The target is a VOC family protein from a Clostridiales bacterium: MLKGLHHIAILASDRAETLAFYEALGFVVTENHVRAERKDEIIFMEQAGVVLELFISAGNPPRVSFPEAYGLRHVAFRVEDASAAREVLIRKGYAPQELRHDTFTGDAMFFVMDPDGLPIEIHE

The starting binder is an antibody Fv: VH: EVKLVESGGGLVKPGGSLKLSCAASGFTFSDYWMSWIRQTPEKRLEWVATINDNGYYTYYPDSVKGRFTISKDNARNTLYLQMSSLRSGDTALYYCTRSKSPHHGMDVWGQGTTVTVSS VL: DVLMTQTPLSLPVSLGDQASISCRSSQSSDDDGYVVFVEWYLQKPGQSPKLLIYKIVRRASGVPDRFSGSGSGTDFTLKISRVEAEDLGVYYCFQTGGGINTFGSGTKLEIK

Predicted starting complex, target first:
Amino acid sequence: MLKGLHHIAILASDRAETLAFYEALGFVVTENHVRAERKDEIIFMEQAGVVLELFISAGNPPRVSFPEAYGLRHVAFRVEDASAAREVLIRKGYAPQELRHDTFTGDAMFFVMDPDGLPIEIHE
Amino acid sequence: EVKLVESGGGLVKPGGSLKLSCAASGFTFSDYWMSWIRQTPEKRLEWVATINDNGYYTYYPDSVKGRFTISKDNARNTLYLQMSSLRSGDTALYYCTRSKSPHHGMDVWGQGTTVTVSS
Amino acid sequence: DVLMTQTPLSLPVSLGDQASISCRSSQSSDDDGYVVFVEWYLQKPGQSPKLLIYKIVRRASGVPDRFSGSGSGTDFTLKISRVEAEDLGVYYCFQTGGGINTFGSGTKLEIK
């Protein structure tokens, strides 16, 4: 039935900050569509077969992360070297959480928040 | 050149009501989130209310919910705070602030207007 | 209630010193889904607070690069690499996100 992940849609408040963050993770813009009547913009970014569909709109409610609500909790991306990726993000001015190890596999991992507080997991 | 000017503060008895205003100039008021922040006599800062750019969403801490109402008039570039059932703990200097969106920080503050709740 | 515990309450320095101010959220940070953003404000005597840092690490427009923010989870720090006279005043952290909008109690930066 399903053939794979087609895309992930993410609502974001600020164009420049959002593009910079996902570009720092290695995504590149492939397409964009301004929707003047809706006062938003849709931007597609891609990396390694992953497609992000970003909805840029400034007036929406902030993400609720506590107490936790049902639904998508976080997004995880695979990396070859989590420690090196973490240092790159720090050098670029982001605030990734401490490096830690997956309790089930022992692989290195950490979280970093996107500009609107979406948890992004970087995992070996 | 970007300015926020609060008014409407004064002395009021417990249980009374007061409406604060904040006149905005030098920017596109309808593009900004607005907040009220108060500073107590002890110099503590407390968040009081937030309203989004088009006025559709409002947010309050439990301490003022049901007693205070934030609103904005985008045509008049004015933010309001309607306060009722005032208590002595509401005595403070009330600041009007703006933010580009949530988590972008309050980048412009007014000078504040003083509310004193006293018998 | 979630508290922002700000330390120290008073920080005497000499001009040119490095200064470090800490904020800690009372809310647990061990949860993978927990998100806290922190802003830093300076209030000089007789003035309104002024934004220095937002989203933990980002300097507001016009803020000198001697100011830097860091931290994650529940522990956040503002550093001033070389204190100047115009940096004196009261610093407030502000936690936003995770259902919380709470100021710290303030840190007075003053000359020894």

The site consists mostly of loops. In the starting design, the heavy chain meets the target's Ala58 to Pro62 stretch and its acidic Asp14 and Glu17. The light chain also reaches the target's Glu17, along with Phe66, Arg73 and a patch from Phe111 to Gly117. Residues are numbered sequentially along each chain, not by an antibody convention. All structures and effects on binding here are computed, and none has been tested experimentally.

## Heavy-chain 103

Q: Does heavy-chain His103 to Tyr help or harm binding?

A: It is predicted to help. In CDR-H3, histidine only grazes the target's Pro62, whereas tyrosine rests against both Pro62 and Asp116. The larger ring may fill this space better, although several light-chain contacts shift too. This variant becomes the best design so far.

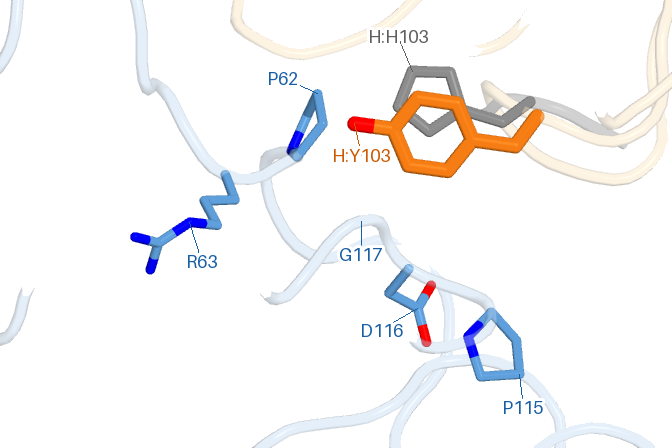
Heavy-chain His103 to Tyr near the target's Pro62 and Asp116, with the old side chain gray, the new one orange and target residues blue. Dashes in these pictures mark polar contacts in a single prediction; a bond that most other predictions lack is treated as absent in the text.

## Light-chain 54

Q: What's the likely effect of light-chain Tyr54 to Pro?

A: Likely a loss in binding. This framework tyrosine just brushes the target's Glu17, and proline makes no steady contact. With so little contact to lose, the cost may come from proline distorting the backbone beside light-chain Lys55, which pairs with that glutamate. Tyrosine stays.

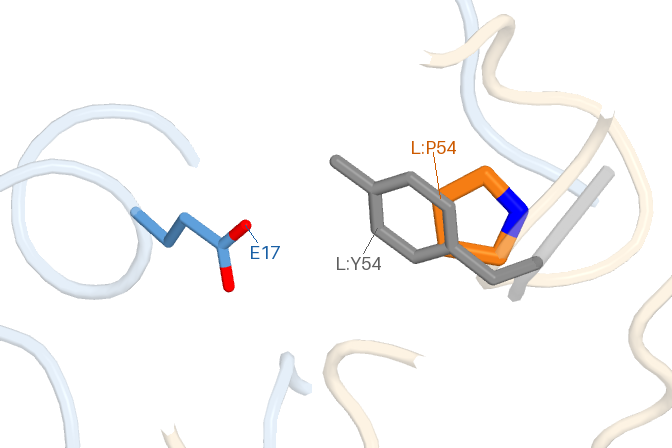
Light-chain Tyr54 to Pro, with the target's Glu17.

## Light-chain 32

Q: Is light-chain Asp32 to Asn a gain-of-affinity substitution?

A: No, predicted affinity is about the same. In the best design so far, this CDR-L1 aspartate only skims the target's Arg73. Asparagine hydrogen-bonds to Arg73 through its backbone and lies against Arg73 and Phe111, but light-chain Gly98 loses a backbone hydrogen bond to the target's Phe66. The changes may cancel, and aspartate is kept.

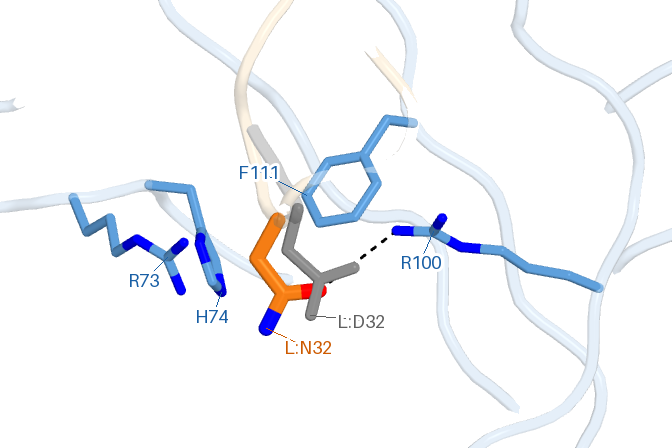
Light-chain Asp32 to Asn among the target's Arg73, Arg100 and Phe111.

## Heavy-chain 102

Q: Would we regret ordering heavy-chain Pro102 to Ala?

A: Probably, since predicted binding gets worse. Both residues sit against the target's Pro62, so that contact alone does not explain the loss. Proline's ring may hold CDR-H3 in a useful shape that the more flexible alanine cannot maintain. Proline remains.

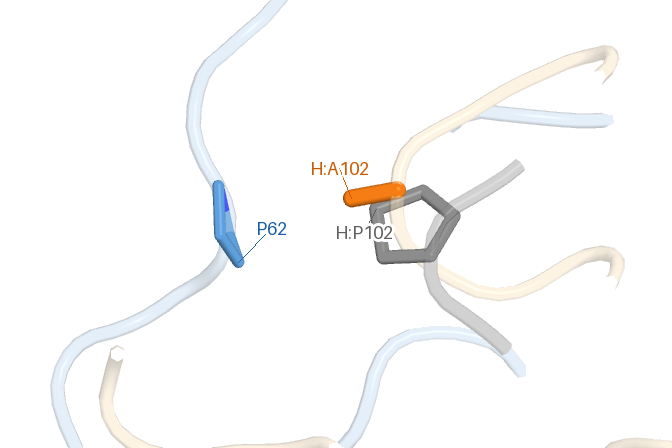
Heavy-chain Pro102 to Ala beside the target's Pro62.

## Heavy-chain 53 and light-chain 32

Q: What follows from combining heavy-chain Asp53 to Tyr with light-chain Asp32 to Pro?

A: Modelled binding becomes weaker. Tyrosine in CDR-H2 turns a glancing touch on the target's Ala58 and Gly59 into real packing, and proline settles against the target's Arg73 and Phe111. Yet light-chain Asp31 now lies near the target's Glu68, which may repel it. Neither substitution can be blamed separately, and both are dropped.

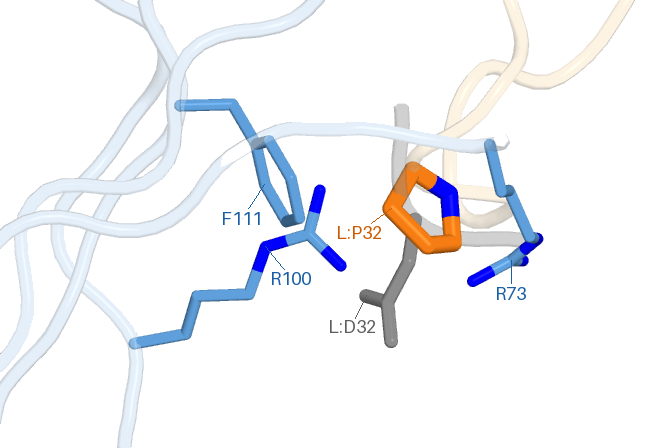
Light-chain Asp32 to Pro, with the target's Arg73, Arg100 and Phe111.

## Heavy-chain 52

Q: Does heavy-chain Asn52 to Gly help or harm?

A: Neither, really, in the prediction. Asparagine hydrogen-bonds to the backbone of the target's Gly59. Glycine gives that up, and heavy-chain Trp33 loses its packing on the target's Gly59 and Asn60. These contacts appear dispensable here, but removing them gains nothing, so asparagine stays.

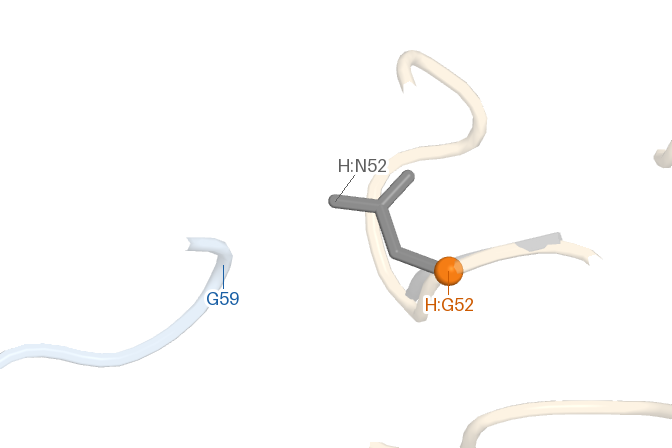
Heavy-chain Asn52 to Gly next to the target's Gly59.

## Light-chain 55

Q: What should we expect from light-chain Lys55 to Val?

A: Likely a large loss in binding, with no reliable bound structure to inspect. This CDR-L2 lysine forms a salt bridge with the target's Glu17 and a hydrogen bond to the backbone of Pro115. Short, nonpolar valine could do neither, which suggests that a long, positive side chain anchors this region. Lysine is retained.

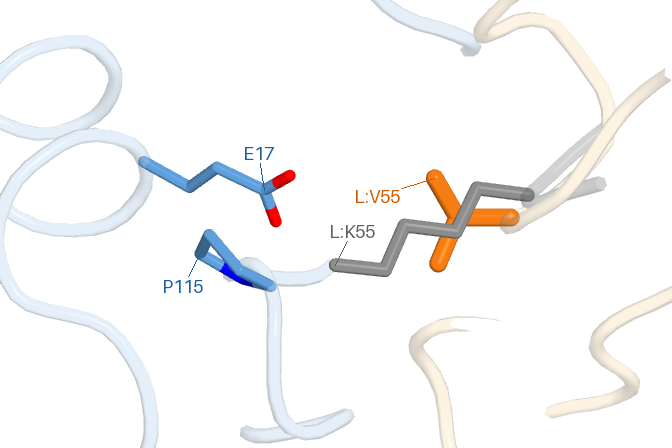
Light-chain Lys55 to Val, with the target's Glu17 and Pro115.

## Heavy-chain 101 and light-chain 34

Q: Do heavy-chain Ser101 to Arg and light-chain Tyr34 to Arg together raise affinity?

A: Yes, predicted affinity improves. The CDR-H3 serine has no steady contact, but arginine reaches the target's Ser13 and Asp14, hydrogen-bonding to the backbone of the first and forming a salt bridge with the second. In CDR-L1, tyrosine's faint contacts with the target's Ser65, Gln97 and Met113 give way to arginine lying against Phe66. Positive charge suits both an acid and an aromatic ring, though we cannot divide the credit. The pair is carried forward.

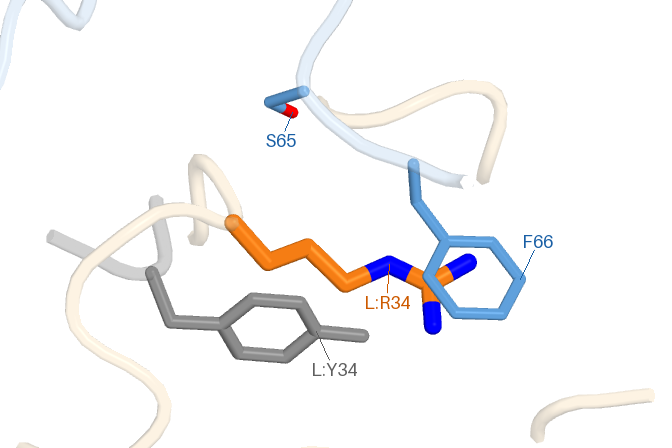
Light-chain Tyr34 to Arg near the target's Ser65 and Phe66.

## Light-chain 37

Q: Is light-chain Phe37 to Lys an order we'd regret?

A: Probably, because predicted binding gets far worse and the complex cannot be modelled with confidence. This CDR-L1 phenylalanine lies on the target's Met113 and Gly117. A flat, nonpolar ring suits that surface, and lysine presumably sacrifices the fit while bringing in a poorly accommodated charge. Phenylalanine stays.

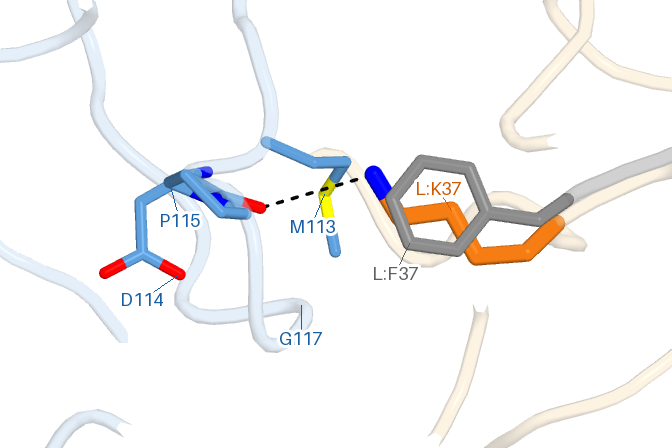
Light-chain Phe37 to Lys by the target's Met113 and Gly117.

## Heavy-chain 53

Q: What consequence does heavy-chain Asp53 to Asn have?

A: Predicted binding becomes stronger. Both side chains only graze the target's Ala58 and Gly59, so the visible changes lie elsewhere. Heavy-chain Trp33 gains a hydrogen bond to the backbone of the target's Ala58. Heavy-chain Arg101 trades its salt bridge with the target's Asp14 for packing on Ala58, while heavy-chain His104 comes against Asp14. Removing a charge without adding bulk may let these neighbours settle better. This is now the best design so far.

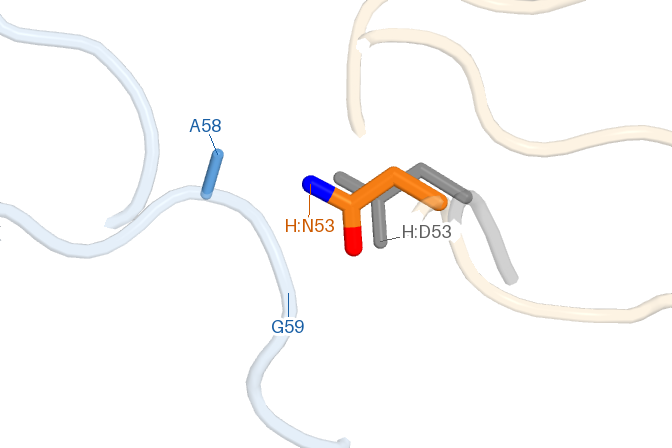
Heavy-chain Asp53 to Asn beside the target's Ala58 and Gly59.

## Heavy-chain 57 and light-chain 37

Q: Does heavy-chain Tyr57 to Ser, together with light-chain Phe37 to Pro, help or harm?

A: It is predicted to harm binding greatly. The CDR-H2 tyrosine rests on the target's Pro61 and the phenylalanine on Met113 and Gly117, and neither replacement keeps a steady contact. Losing aromatic packing in both chains is a plausible cause, though the share of each is unknown. Neither substitution is kept.

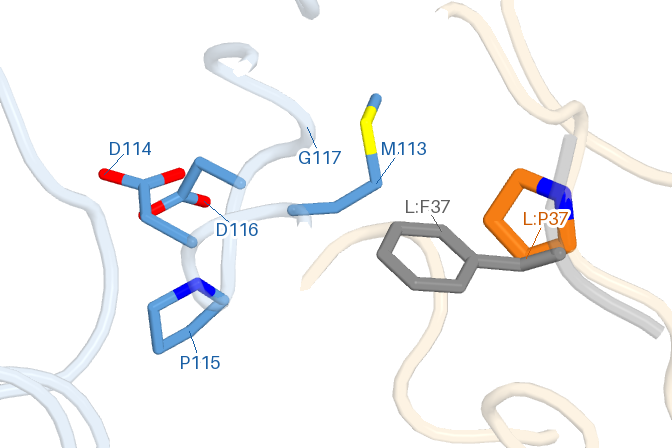
Light-chain Phe37 to Pro, with the target's Met113 to Gly117 stretch.

## Heavy-chain 52 again

Q: What's the likely effect of heavy-chain Asn52 to Arg?

A: Likely a large loss in binding, and the model finds no convincing placement on the target. Asparagine's hydrogen bond to the target's Gly59 is at stake, but glycine gave that up at no clear cost. The better inference is that arginine's bulk or charge fits badly against this loop. Asparagine remains.

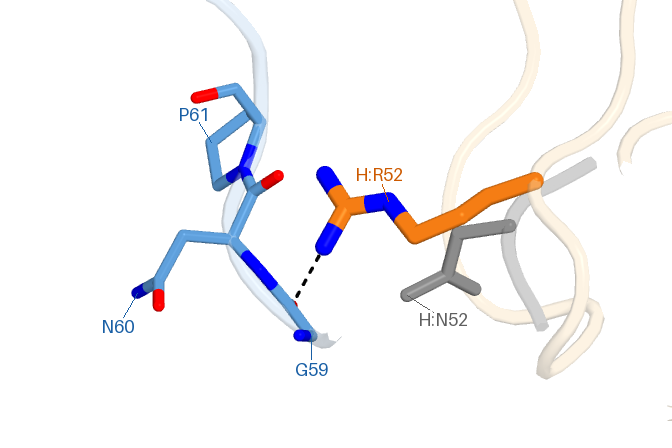
Heavy-chain Asn52 to Arg near the target's Gly59, Asn60 and Pro61.

## Heavy-chain 57 and light-chain 37 again

Q: Does heavy-chain Tyr57 to His, with light-chain Phe37 to Leu, bring a gain in affinity?

A: No, it reduces predicted affinity. Histidine preserves tyrosine's contact with the target's Pro61, but leucine fails to hold Met113 and Gly117. This hints that being nonpolar is not enough at light-chain 37, although the pairing prevents a firm assignment. Both substitutions are set aside.

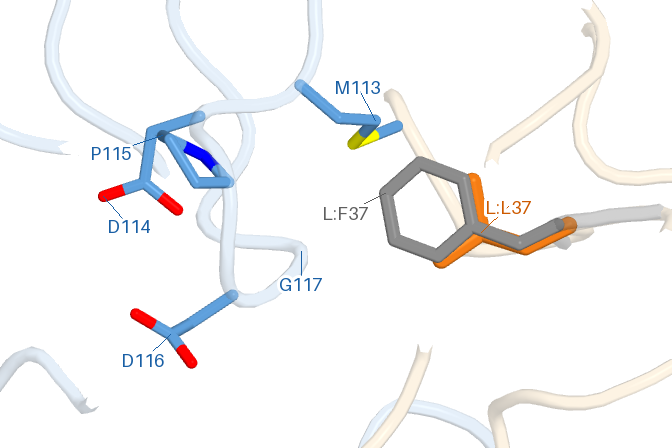
Light-chain Phe37 to Leu by the target's Met113 and Gly117.

## Light-chain 54 again

Q: Would we regret ordering light-chain Tyr54 to Met?

A: Not really, as predicted binding is essentially unchanged. Methionine loses tyrosine's light touch on the target's Glu17, while light-chain Lys55 gains packing there and loses some on Pro115. The ring seems unnecessary, which supports a backbone explanation for the proline result. Tyrosine is kept.

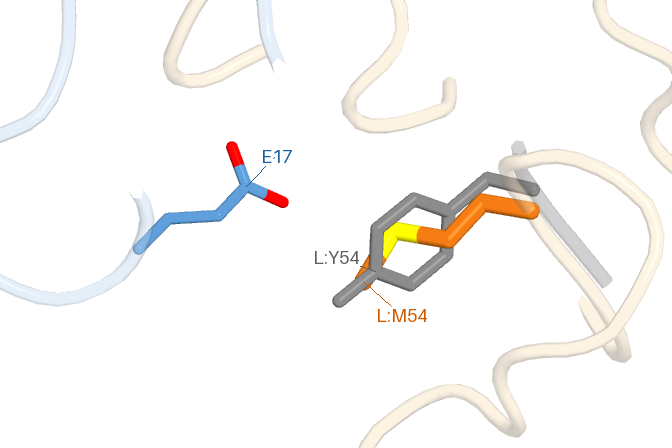
Light-chain Tyr54 to Met, with the target's Glu17.

## Heavy-chain 103 again

Q: What happens to binding with heavy-chain Tyr103 to His?

A: Very little, by prediction. Restoring histidine exchanges packing on the target's Asp116 for a faint touch on Pro62. Elsewhere, some contacts vanish while heavy-chain Tyr59 meets the target's Pro62 and light-chain Gln27 meets Phe66. Tyrosine's earlier advantage may therefore depend on the surrounding sequence. It stays in place.

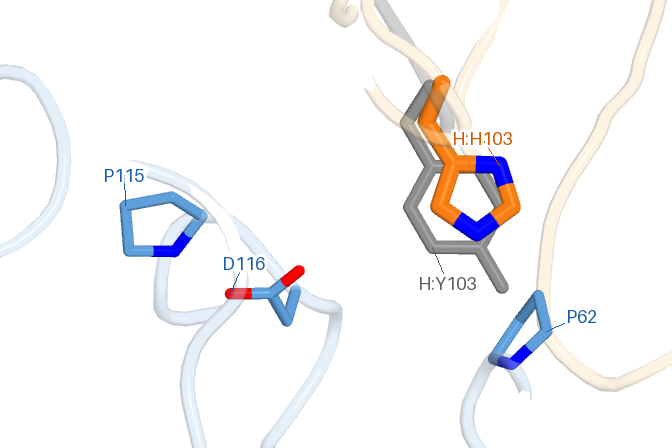
Heavy-chain Tyr103 to His near the target's Pro62 and Asp116.

## Light-chain 58

Q: Does light-chain Arg58 to Tyr help or harm?

A: It is predicted to do severe harm. This CDR-L2 arginine hydrogen-bonds to the backbone of the target's Gly93 and lies against Tyr94. Tyrosine sits on the target's Glu17 instead, and heavy-chain Tyr103, heavy-chain His104 and light-chain Phe37 each lose a contact. Arginine's reach and hydrogen bonding may help seat the whole Fv, and it is retained.

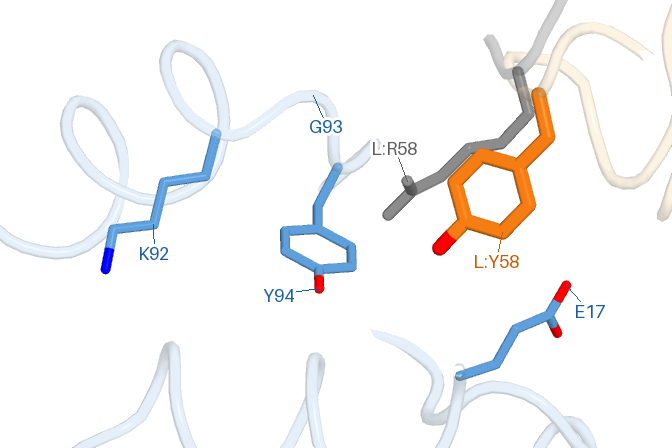
Light-chain Arg58 to Tyr, with the target's Glu17, Gly93 and Tyr94.

## The resulting design

The best design overall carries heavy-chain Asp53 to Asn, Ser101 to Arg and His103 to Tyr, plus light-chain Tyr34 to Arg. It is predicted to bind far better than the start, with a confidently modelled interface.

Its sequence is: VH: EVKLVESGGGLVKPGGSLKLSCAASGFTFSDYWMSWIRQTPEKRLEWVATINNNGYYTYYPDSVKGRFTISKDNARNTLYLQMSSLRSGDTALYYCTRSKRPYHGMDVWGQGTTVTVSS VL: DVLMTQTPLSLPVSLGDQASISCRSSQSSDDDGRVVFVEWYLQKPGQSPKLLIYKIVRRASGVPDRFSGSGSGTDFTLKISRVEAEDLGVYYCFQTGGGINTFGSGTKLEIK

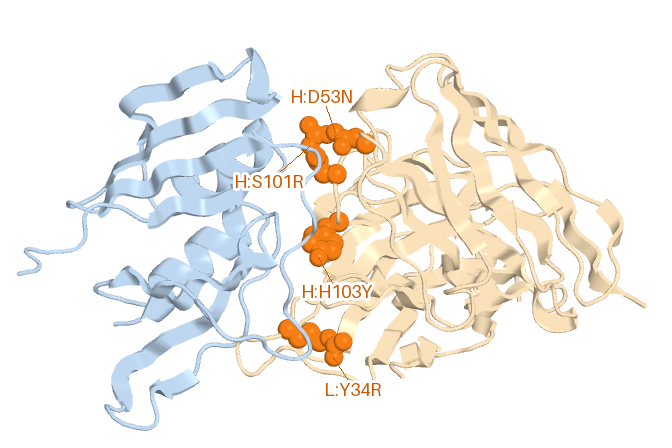
The whole final complex, with the target pale blue, the binder pale orange and side chains that differ from the start as orange spheres.

## What this target wants

The predictions favor long, positive side chains at light-chain Lys55, for the target's Glu17 and Pro115, and at light-chain Arg58, for Gly93 and Tyr94. They also favor an aromatic ring at light-chain 37, lying on the target's Met113 and Gly117.

On the heavy chain, they favor a rigid Pro102 against the target's Pro62, a compact residue at 52 and neutral asparagine at 53. Heavy-chain Lys100 and His104 meet the target's Asp14 and Glu17, and heavy-chain Trp33 covers Ala58 to Asn60, though none of the three is varied here. Heavy-chain Arg101 and light-chain Arg34 are favored as a pair, while the benefit of heavy-chain Tyr103 appears to depend on context.

The predictions argue against proline at light-chain 54, arginine at heavy-chain 52, and giving up light-chain Phe37, Lys55 or Arg58. Added contacts alone do not guarantee stronger predicted binding, so each substitution is best judged by its effect on the whole interface.